User: The target is a bacterial DUF5655 domain-containing protein.

Target sequence: MPFDRQELIDKLKLEIEVIEKGGYYPSVRQPRQLPRIFRDSVSCLNVGLEVKREPCLHCFLMEFVPPEHRDKEEPCHYIPLNEQGDTVASLSAAGDRDRLQDAVLQWLKTTVARLEAEAAAGG

Starting minibinder: GGDEEEERSMKFYLEKFEKDLKIEKRYIRRLRKSISRKELRRELRIVKERWLRIFRNYTENEKIARRFLRRDERIFRRNV

The predicted pose of the binder on its target:
């Protein structure tokens, strides 16, 4: 079952809070490893697993993933974050972690604003 | 020391996870109206197992982890 609009808004706001207040800090169990965006967040169905156990199909982020990328290992890494088409996957490959985290944060905020505007308009 | 830092980090993630539990509770209550008991148990198991993994990621101190896991299990039951 998909999350409804208010549940989506609440999930996205929680992810904003995670980034803004703590970011993706290395865990005590893997202190030298940079946390993976989304995958190592409290919101991921597979957090703490090396091999995924739960399908990403049920993740609240899946509806934002282009259909052609939904079968990828980390489908949420292919969400278009801006009009230039940057993704977590492409920005990770570029190696600029600060730019990556900022792009994700801006996408989250923009998406929350859009969903809230849709709710106010009755849609 | 190290115990104090792990306890502060655990409190941060506990707060975030408690907010997530409230969202999941609303979602599960809505799902309960339209899914089988077997599927509902699966959804509840997924939430509980995810929360256990979150705490294991943020502390190596087994005593601290067990204290928070026991507390959060009561919170989970209360919210679901």
């Amino acid at each position: 079952m998909p999350f409804d609009r208010q549940e989506l808004i609440d999930k996205l706001k929680l992810e904003i809070e995670v980034i803004e207040k703590g970011g993706y800090y290395p865990s005590v169990r893997q202190p030298r490893q940079l946390p993976r965006i989304f995958r190592d967040s409290v919101s991921c169905l597979n957090v703490g697993l090396e091999v995924k156990r739960e399908p990403c199909l049920h993740c609240f982020l899946m509806e934002f993933v282009p259909p052609e990328h939904r079968d990828k290992e980390e489908p949420c890494h292919y969400i278009p974050l801006n009009e230039q088409g940057d993704t977590v996957a492409s920005l990770s490959a570029a190696g600029d972690r600060d730019r990556l985290q900022d792009a994700v944060l801006q996408w989250l905020k923009t998406t929350v604003a859009r969903l809230e505007a849709e709710a106010a308009a009755g849609g | 020391g190290g115990d104090e830092e792990e306890e502060r980090s655990m409190k941060f993630y506990l707060e975030k996870f408690e907010k997530d539990l409230k969202i999941e509770k609303r979602y599960i209550r809505r799902l309960r109206k339209s899914i089988s008991r077997k599927e509902l148990r699966r959804e509840l198991r997924i939430v509980k197992e995810r929360w256990l993994r979150i705490f294991r990621n943020y502390t190596e101190n087994e005593k601290i982890a067990r204290r928070f896991l026991r507390r959060d299990e009561r919170i989970f039951r209360r919210n679901v």

Reply: Every structure and every effect on binding here is a computed judgment from a model of the interface, not a measurement.

User: What does p.Phe12Tyr + p.Glu24Asp do? In the binder's first helix, Phe12 rests against target Lys21, and Glu24 forms a salt bridge with target Lys11.

Reply: It ranks far worse than the starting design, which remains the baseline. The model cannot place the variant reliably, so there are no new contacts to read. An added hydroxyl or a shorter reach toward Lys11 could be responsible.

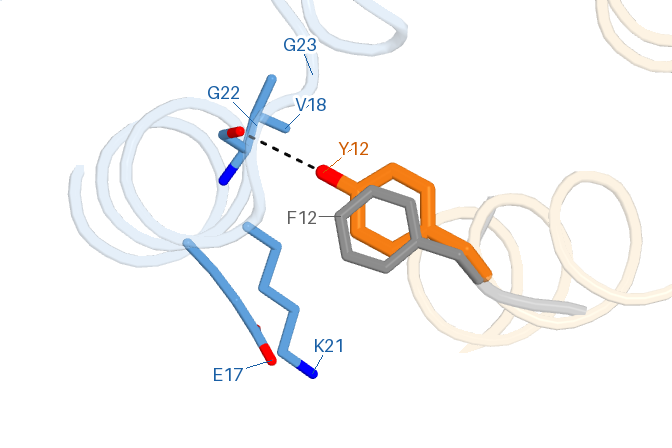
Binder p.Phe12Tyr near target Glu17, Val18 and Lys21, with the old side chain gray, the new one orange and target residues blue. Throughout, dashed lines are the polar contacts of just the one model drawn; only those that persist from model to model count as bonds in the text.

User: What about p.Phe12Trp + p.Lys16Trp? Besides the Phe12 contact, this affects binder Lys16, which lies along target Leu14 and Val18 and pairs with Glu17.

Reply: The pair is predicted to be neutral and is not kept. Trp12 still meets Lys21. Trp16 hydrogen-bonds to Glu17 and spreads onto target Lys21, Gly23 and Val42. The extra surface may only offset the lost salt bridges, one here and one between binder Arg42 and target Glu54.

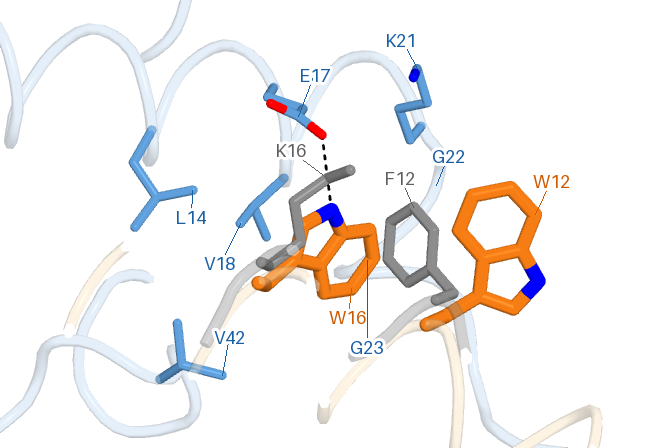
Binder p.Phe12Trp + p.Lys16Trp beside target Leu14, Glu17, Val18, Lys21 and Val42.

User: And p.Arg56Lys + p.Glu60Ser? The backbone of binder Arg56, late in the second helix, hydrogen-bonds to target Arg29, while Glu60 in the following loop touches target Val28.

Reply: This comes out far behind in the prediction, with no dependable pose. Lysine keeps both the charge and the backbone, so the old contacts offer little explanation.

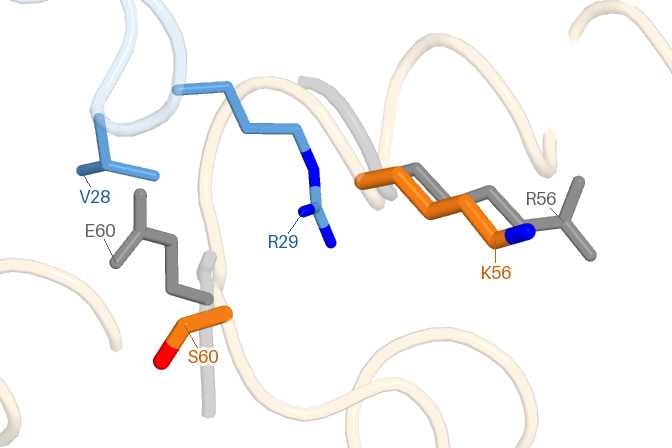
Binder p.Arg56Lys + p.Glu60Ser, overlaid on the baseline pose near target Val28 and Arg29.

User: How does p.Arg30Asn + p.Glu49Ser fare? Binder Arg30 forms salt bridges with target Asp4 and Glu7 and bonds to the Pro2 backbone. Binder Glu49 pairs with target Arg53, close to the like-charged Glu54.

Reply: It is expected to reduce affinity sharply, and the binder's placement becomes uncertain. Short, neutral side chains cannot form those salt bridges, which probably matters, though either substitution could dominate.

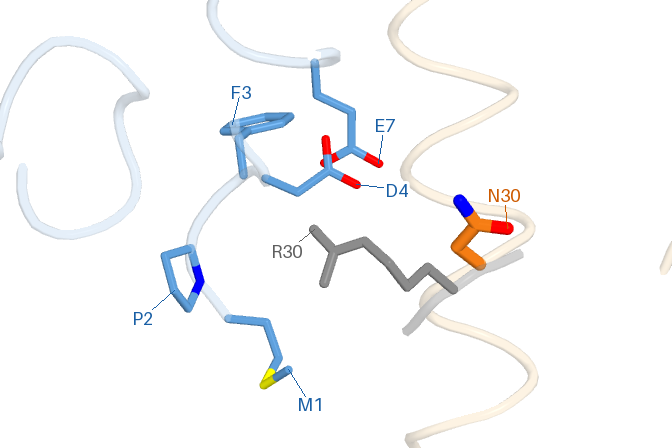
Binder p.Arg30Asn, overlaid on the baseline pose near target Pro2, Asp4 and Glu7.

User: Take p.Asp20Pro + p.Arg26Val, both in the first helix. Asp20 pairs with target Lys11 and touches Leu14, while Arg26 only grazes target Glu7.

Reply: The prediction is strongly deleterious, and no convincing complex emerges. Proline removes the charge and interrupts the helix's backbone hydrogen bonding, making it the likelier cause, although valine also suits helices poorly.

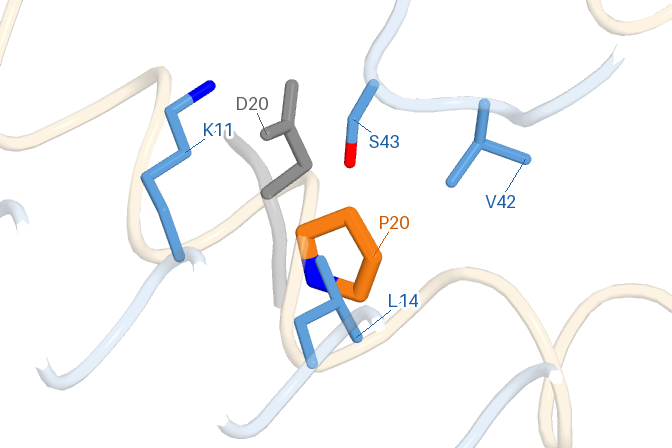
Binder p.Asp20Pro, overlaid on the baseline pose near target Lys11 and Leu14.

User: What happens with p.Glu49Met + p.Tyr58Met? Glu49 has its salt bridge to target Arg53, and binder Tyr58 just brushes target Val28 and Asp40.

Reply: The variant ranks far worse and has no trustworthy pose. Both replacements of Glu49 remove its charge, so that bridge may help hold this baseline in place, but neither is tested alone.

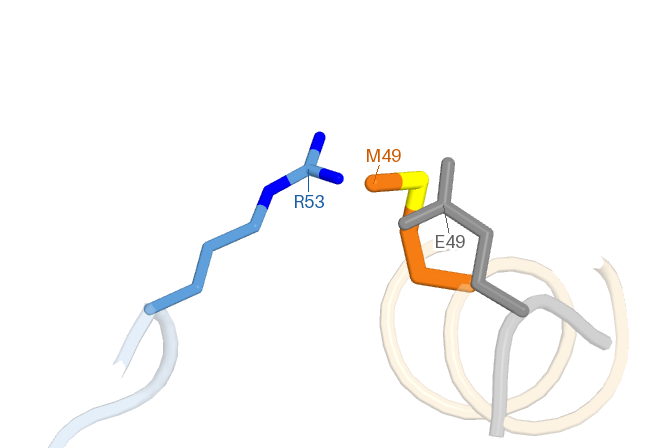
Binder p.Glu49Met, overlaid on the baseline pose beside target Arg53.

User: Consider p.Phe12Asn + p.Ile46Tyr. Phe12 leans on target Lys21, and Ile46, in the second helix, on target Glu54.

Reply: Binding is predicted to diminish greatly, leaving the docking unresolved. Asparagine offers little nonpolar surface to the lysine's carbon chain, and tyrosine may crowd position 46. Both explanations are tentative.

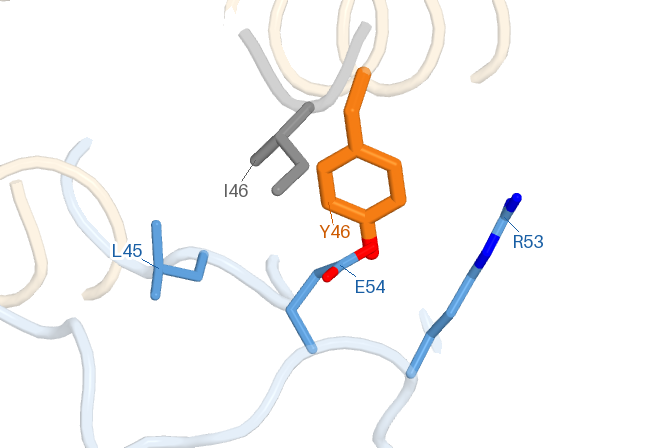
Binder p.Ile46Tyr, overlaid on the baseline pose near target Leu45, Arg53 and Glu54.

User: And p.Arg42Gln + p.Arg45Phe? Both of these second-helix arginines form salt bridges with target Glu54.

Reply: That falls far behind in the prediction, without a reliable arrangement of the chains. Removing both positive partners of Glu54 plausibly loosens this edge of the interface.

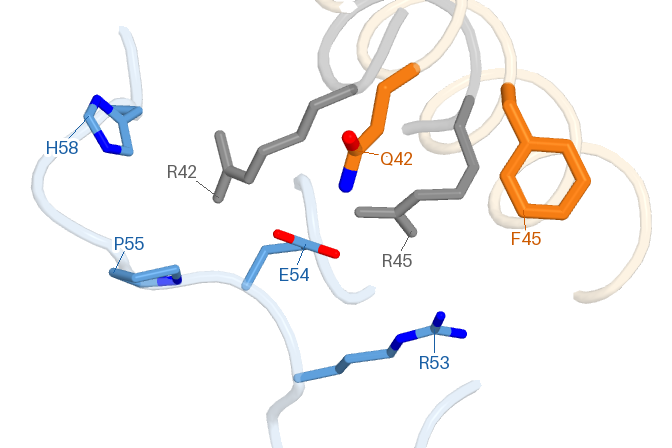
Binder p.Arg42Gln + p.Arg45Phe, overlaid on the baseline pose near target Arg53 and Glu54.

User: What of p.Arg56Leu + p.Glu60Pro, at the binder positions that meet target Arg29 and Val28?

Reply: It ranks about the same, so the baseline stands. Neither new residue holds a consistent target contact, and binder Lys16 leaves target Val18. The original contacts at 56 and 60 therefore seem dispensable, which leaves the lysine and serine result unexplained.

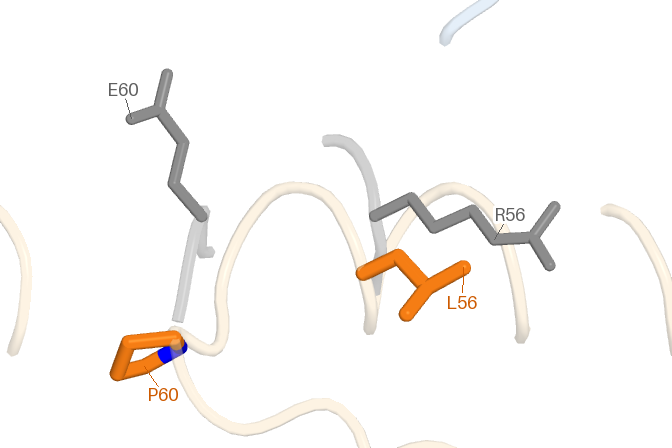
Binder p.Arg56Leu + p.Glu60Pro, with the old binder overlaid on the new pose and no target residue near enough to draw.

User: How about p.Glu24Arg + p.Arg56Gly? Glu24 pairs with target Lys11, and Arg56 has its backbone bond to target Arg29.

Reply: Expected affinity is essentially unchanged, and neither substitution is kept. Arg24 puts a positive charge near Lys11, and Gly56 makes no lasting contact. Meanwhile, binder Met10 reaches target Pro26, and binder Tyr13 reaches Gly23 and Tyr24. These gains may compensate, so the Glu24 bridge does not appear essential.

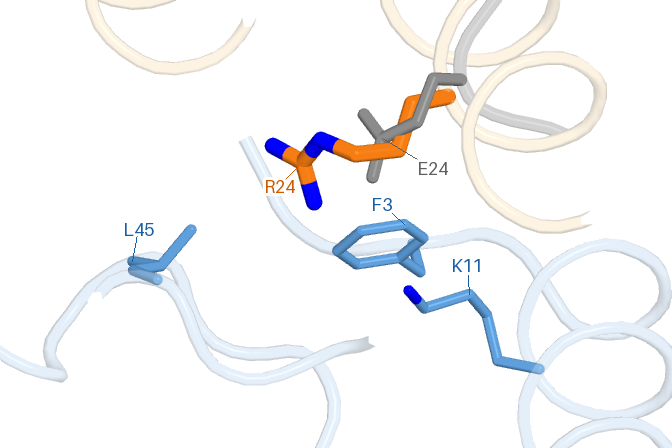
Binder p.Glu24Arg near target Phe3, Lys11 and Leu45.

User: What does p.Tyr27Arg + p.Tyr58Phe do? Binder Tyr27 bonds to the backbone of target Met1 and lies against Met1, Phe3 and Glu7. Tyr58 skims target Val28 and Asp40.

Reply: It is predicted to boost binding and becomes the baseline. Arg27 bonds to the target's Pro2 backbone while still touching Phe3 and Glu7. Phe58 settles against target Tyr25 and Pro26, and binder Tyr13 gains contacts with Tyr24 and Pro26, although the salt bridges from binder Lys16 and Arg42 go. Arginine plausibly suits the acidic region near the target's N-terminus, and phenylalanine the neighboring rings of Tyr25 and Pro26, but their contributions cannot be separated.

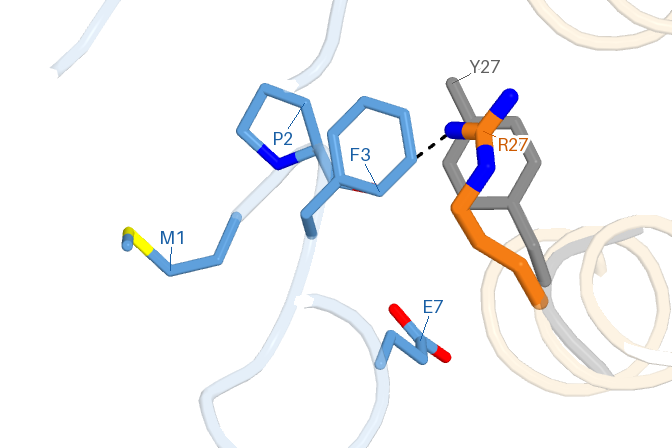
Binder p.Tyr27Arg beside target Met1, Pro2, Phe3 and Glu7.

User: From there, what about p.Tyr13Asn + p.Glu24Asp? Binder Tyr13 now contacts target Tyr24, Tyr25, Pro26 and Val42, and Glu24 still pairs with target Lys11.

Reply: This ranks worse. Asp24 keeps the salt bridge, whereas Asn13 loses steady contact with the target. The missing aromatic ring is a likely cause, though Asp24 also appears in the unfavorable first step and may contribute.

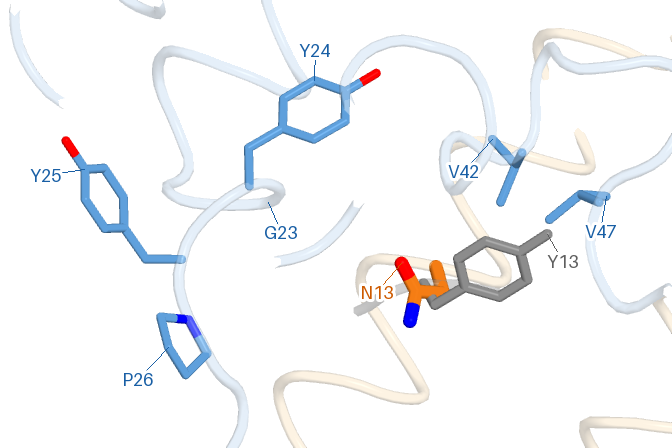
Binder p.Tyr13Asn near target Tyr24, Tyr25, Pro26 and Val42.

User: And p.Phe17Tyr + p.Arg32Tyr? Binder Phe17 touches target Val42, while Arg32, in a binder loop, has no regular target contact.

Reply: The pair comes out ahead in the prediction and is carried forward as the baseline. Neither tyrosine consistently touches the target, but the pose shifts. Binder Phe12 gains target Glu17 and Val18, Lys16 regains its bridge to Glu17, and binder Tyr13 leaves Tyr24, Tyr25 and Pro26. The benefit seems indirect, perhaps from reseating the first helix, and cannot be assigned to either tyrosine.

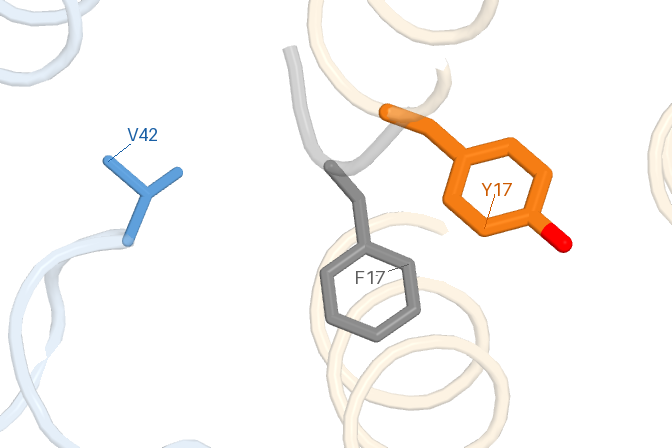
Binder p.Phe17Tyr near target Val42.

User: How does p.Ile23Val + p.Arg27Lys compare? Binder Ile23 sits against target Asp10 and Lys11. Arg27 bonds to the Pro2 backbone and touches Phe3 and Glu7.

Reply: Despite the similar chemistry, it is expected to reduce affinity greatly. Val23 keeps its neighbors and adds Glu7. Lys27 retains Phe3 and Glu7 but loses the backbone bond, and binder Arg30 loses its bond to target Met1. Arginine's broad hydrogen-bonding tip may matter beyond its charge, though valine could share the blame.

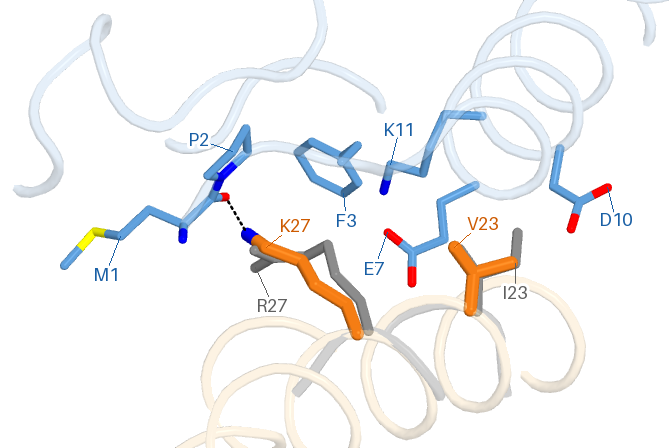
Binder p.Ile23Val + p.Arg27Lys near target Pro2, Phe3, Glu7, Asp10 and Lys11.

User: What about p.Ser9Glu + p.Ile23Glu? Binder Ser9 has only a glancing contact with target Lys21, and Ile23 rests on Asp10 and Lys11.

Reply: The predicted effect is severely deleterious, with no settled binding mode. Glu23 would bring a negative charge near target Glu7 and Asp10. Together with the valine result, this suggests isoleucine's nonpolar bulk fits here, although both variants carry a second substitution.

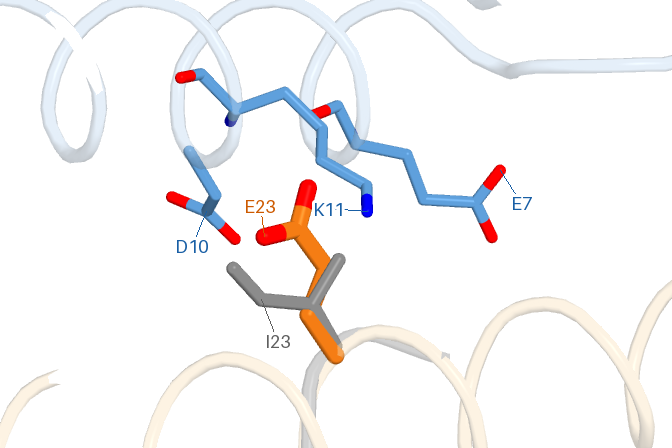
Binder p.Ile23Glu, overlaid on the baseline pose near target Glu7, Asp10 and Lys11.

User: Take p.Asp20Asn + p.Leu31Ile. Asp20 pairs with target Lys11 and touches Leu14, while binder Leu31 contacts target Pro2.

Reply: It ranks far worse. Asn20 still touches Leu14, but its link to Lys11 becomes an ordinary hydrogen bond. Ile31 slips out of contact, and binder Arg30 loses its Met1 bond. Weaker charge pairing and a looser hold on the target's N-terminus may both count.

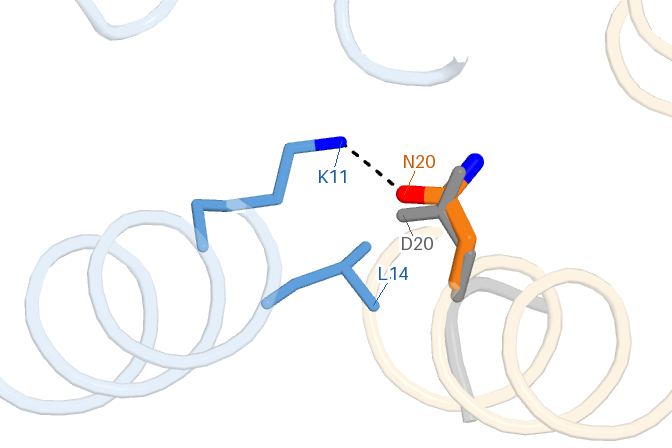
Binder p.Asp20Asn beside target Lys11 and Leu14.

User: And p.Phe12Met + p.Arg30Gln? Phe12 now covers target Glu17, Val18 and Lys21. Arg30 bonds to the Met1 and Pro2 backbones and bridges Asp4 and Glu7.

Reply: This is predicted to diminish binding substantially. Met12 keeps only Lys21, and Gln30 hardly reaches Asp4 and Glu7. Binder Arg27 picks up a bridge to Glu7, apparently without making up the loss. As with asparagine, a neutral amide at 30 seems a poor match for this acidic patch, though the reduced contact at 12 may also cost.

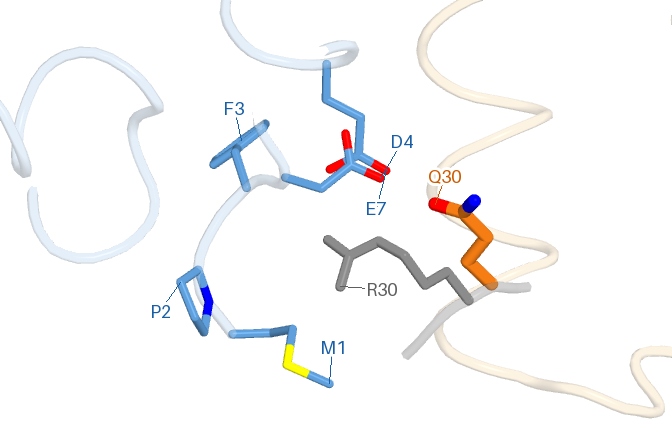
Binder p.Arg30Gln near target Met1, Pro2, Asp4 and Glu7.

User: What does p.Asp20Asn + p.Ile46Lys give? Asp20 has its Lys11 bridge and Leu14 contact, and binder Ile46 now only grazes target Glu54.

Reply: It comes out behind in the prediction. Asn20 again trades the salt bridge for a hydrogen bond, and Lys46 stays marginal to Glu54. Binder Arg50 also loses its bond to the target's Val42 backbone. Every variant lacking Asp20 ranks worse, which points toward its charge without isolating it.

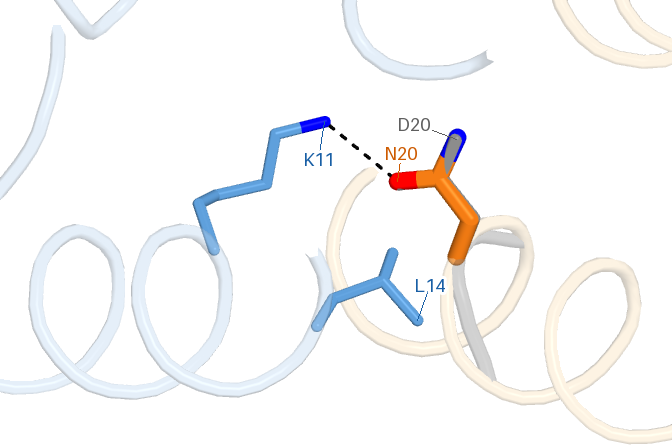
Binder p.Asp20Asn near target Lys11 and Leu14.

User: Which design is best overall, and what does this target want?

Reply: The best carries p.Phe17Tyr + p.Tyr27Arg + p.Arg32Tyr + p.Tyr58Phe. It ranks far better than the start, with a confidently predicted interface.

Final sequence: GGDEEEERSMKFYLEKYEKDLKIEKRRIRRLYKSISRKELRRELRIVKERWLRIFRNFTENEKIARRFLRRDERIFRRNV

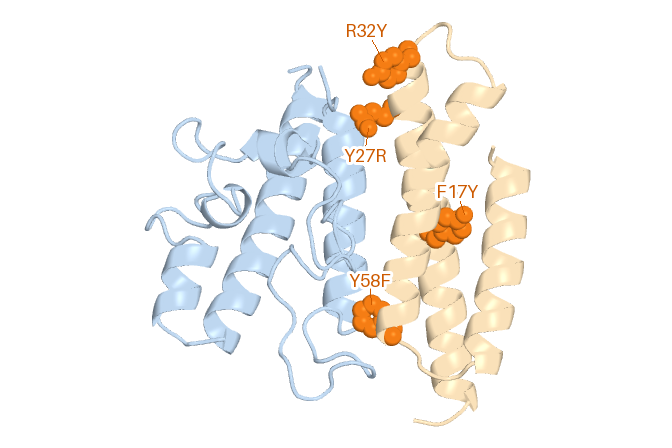
The final complex, with the target pale blue, the binder pale orange and side chains that differ from the start as orange spheres.

The predictions favor a first helix that complements the target's charges. Arginines at binder positions 26, 27 and 30 face the acidic region around target Asp4 and Glu7, with 27 and 30 also bonding to the N-terminal backbone. Binder Asp20 and Glu24 pair with target Lys11, Asp20 seeming the more important, while Lys16 and Lys19 pair with Glu17. Nonpolar contact comes from binder Phe12 over target Val18 and Lys21, Ile23 against Asp10 and Lys11, and Leu31 on Pro2.

On the second helix, binder Arg50 and Arg53 bond to the backbone of the target loop spanning Val42 to Val47, while binder Trp51 and Ile54 cover Val42. These four are never substituted, so their importance rests on the modelled structure alone.

The predictions disfavor neutral amides at binder position 30, lysine at 27, loss of the acid at 20, valine or glutamate at 23, non-aromatic residues at 12 and proline within the first helix. In the starting design, they also disfavor removing the charges facing target Arg53 and Glu54. Because every step pairs two substitutions, each single-position preference remains an inference.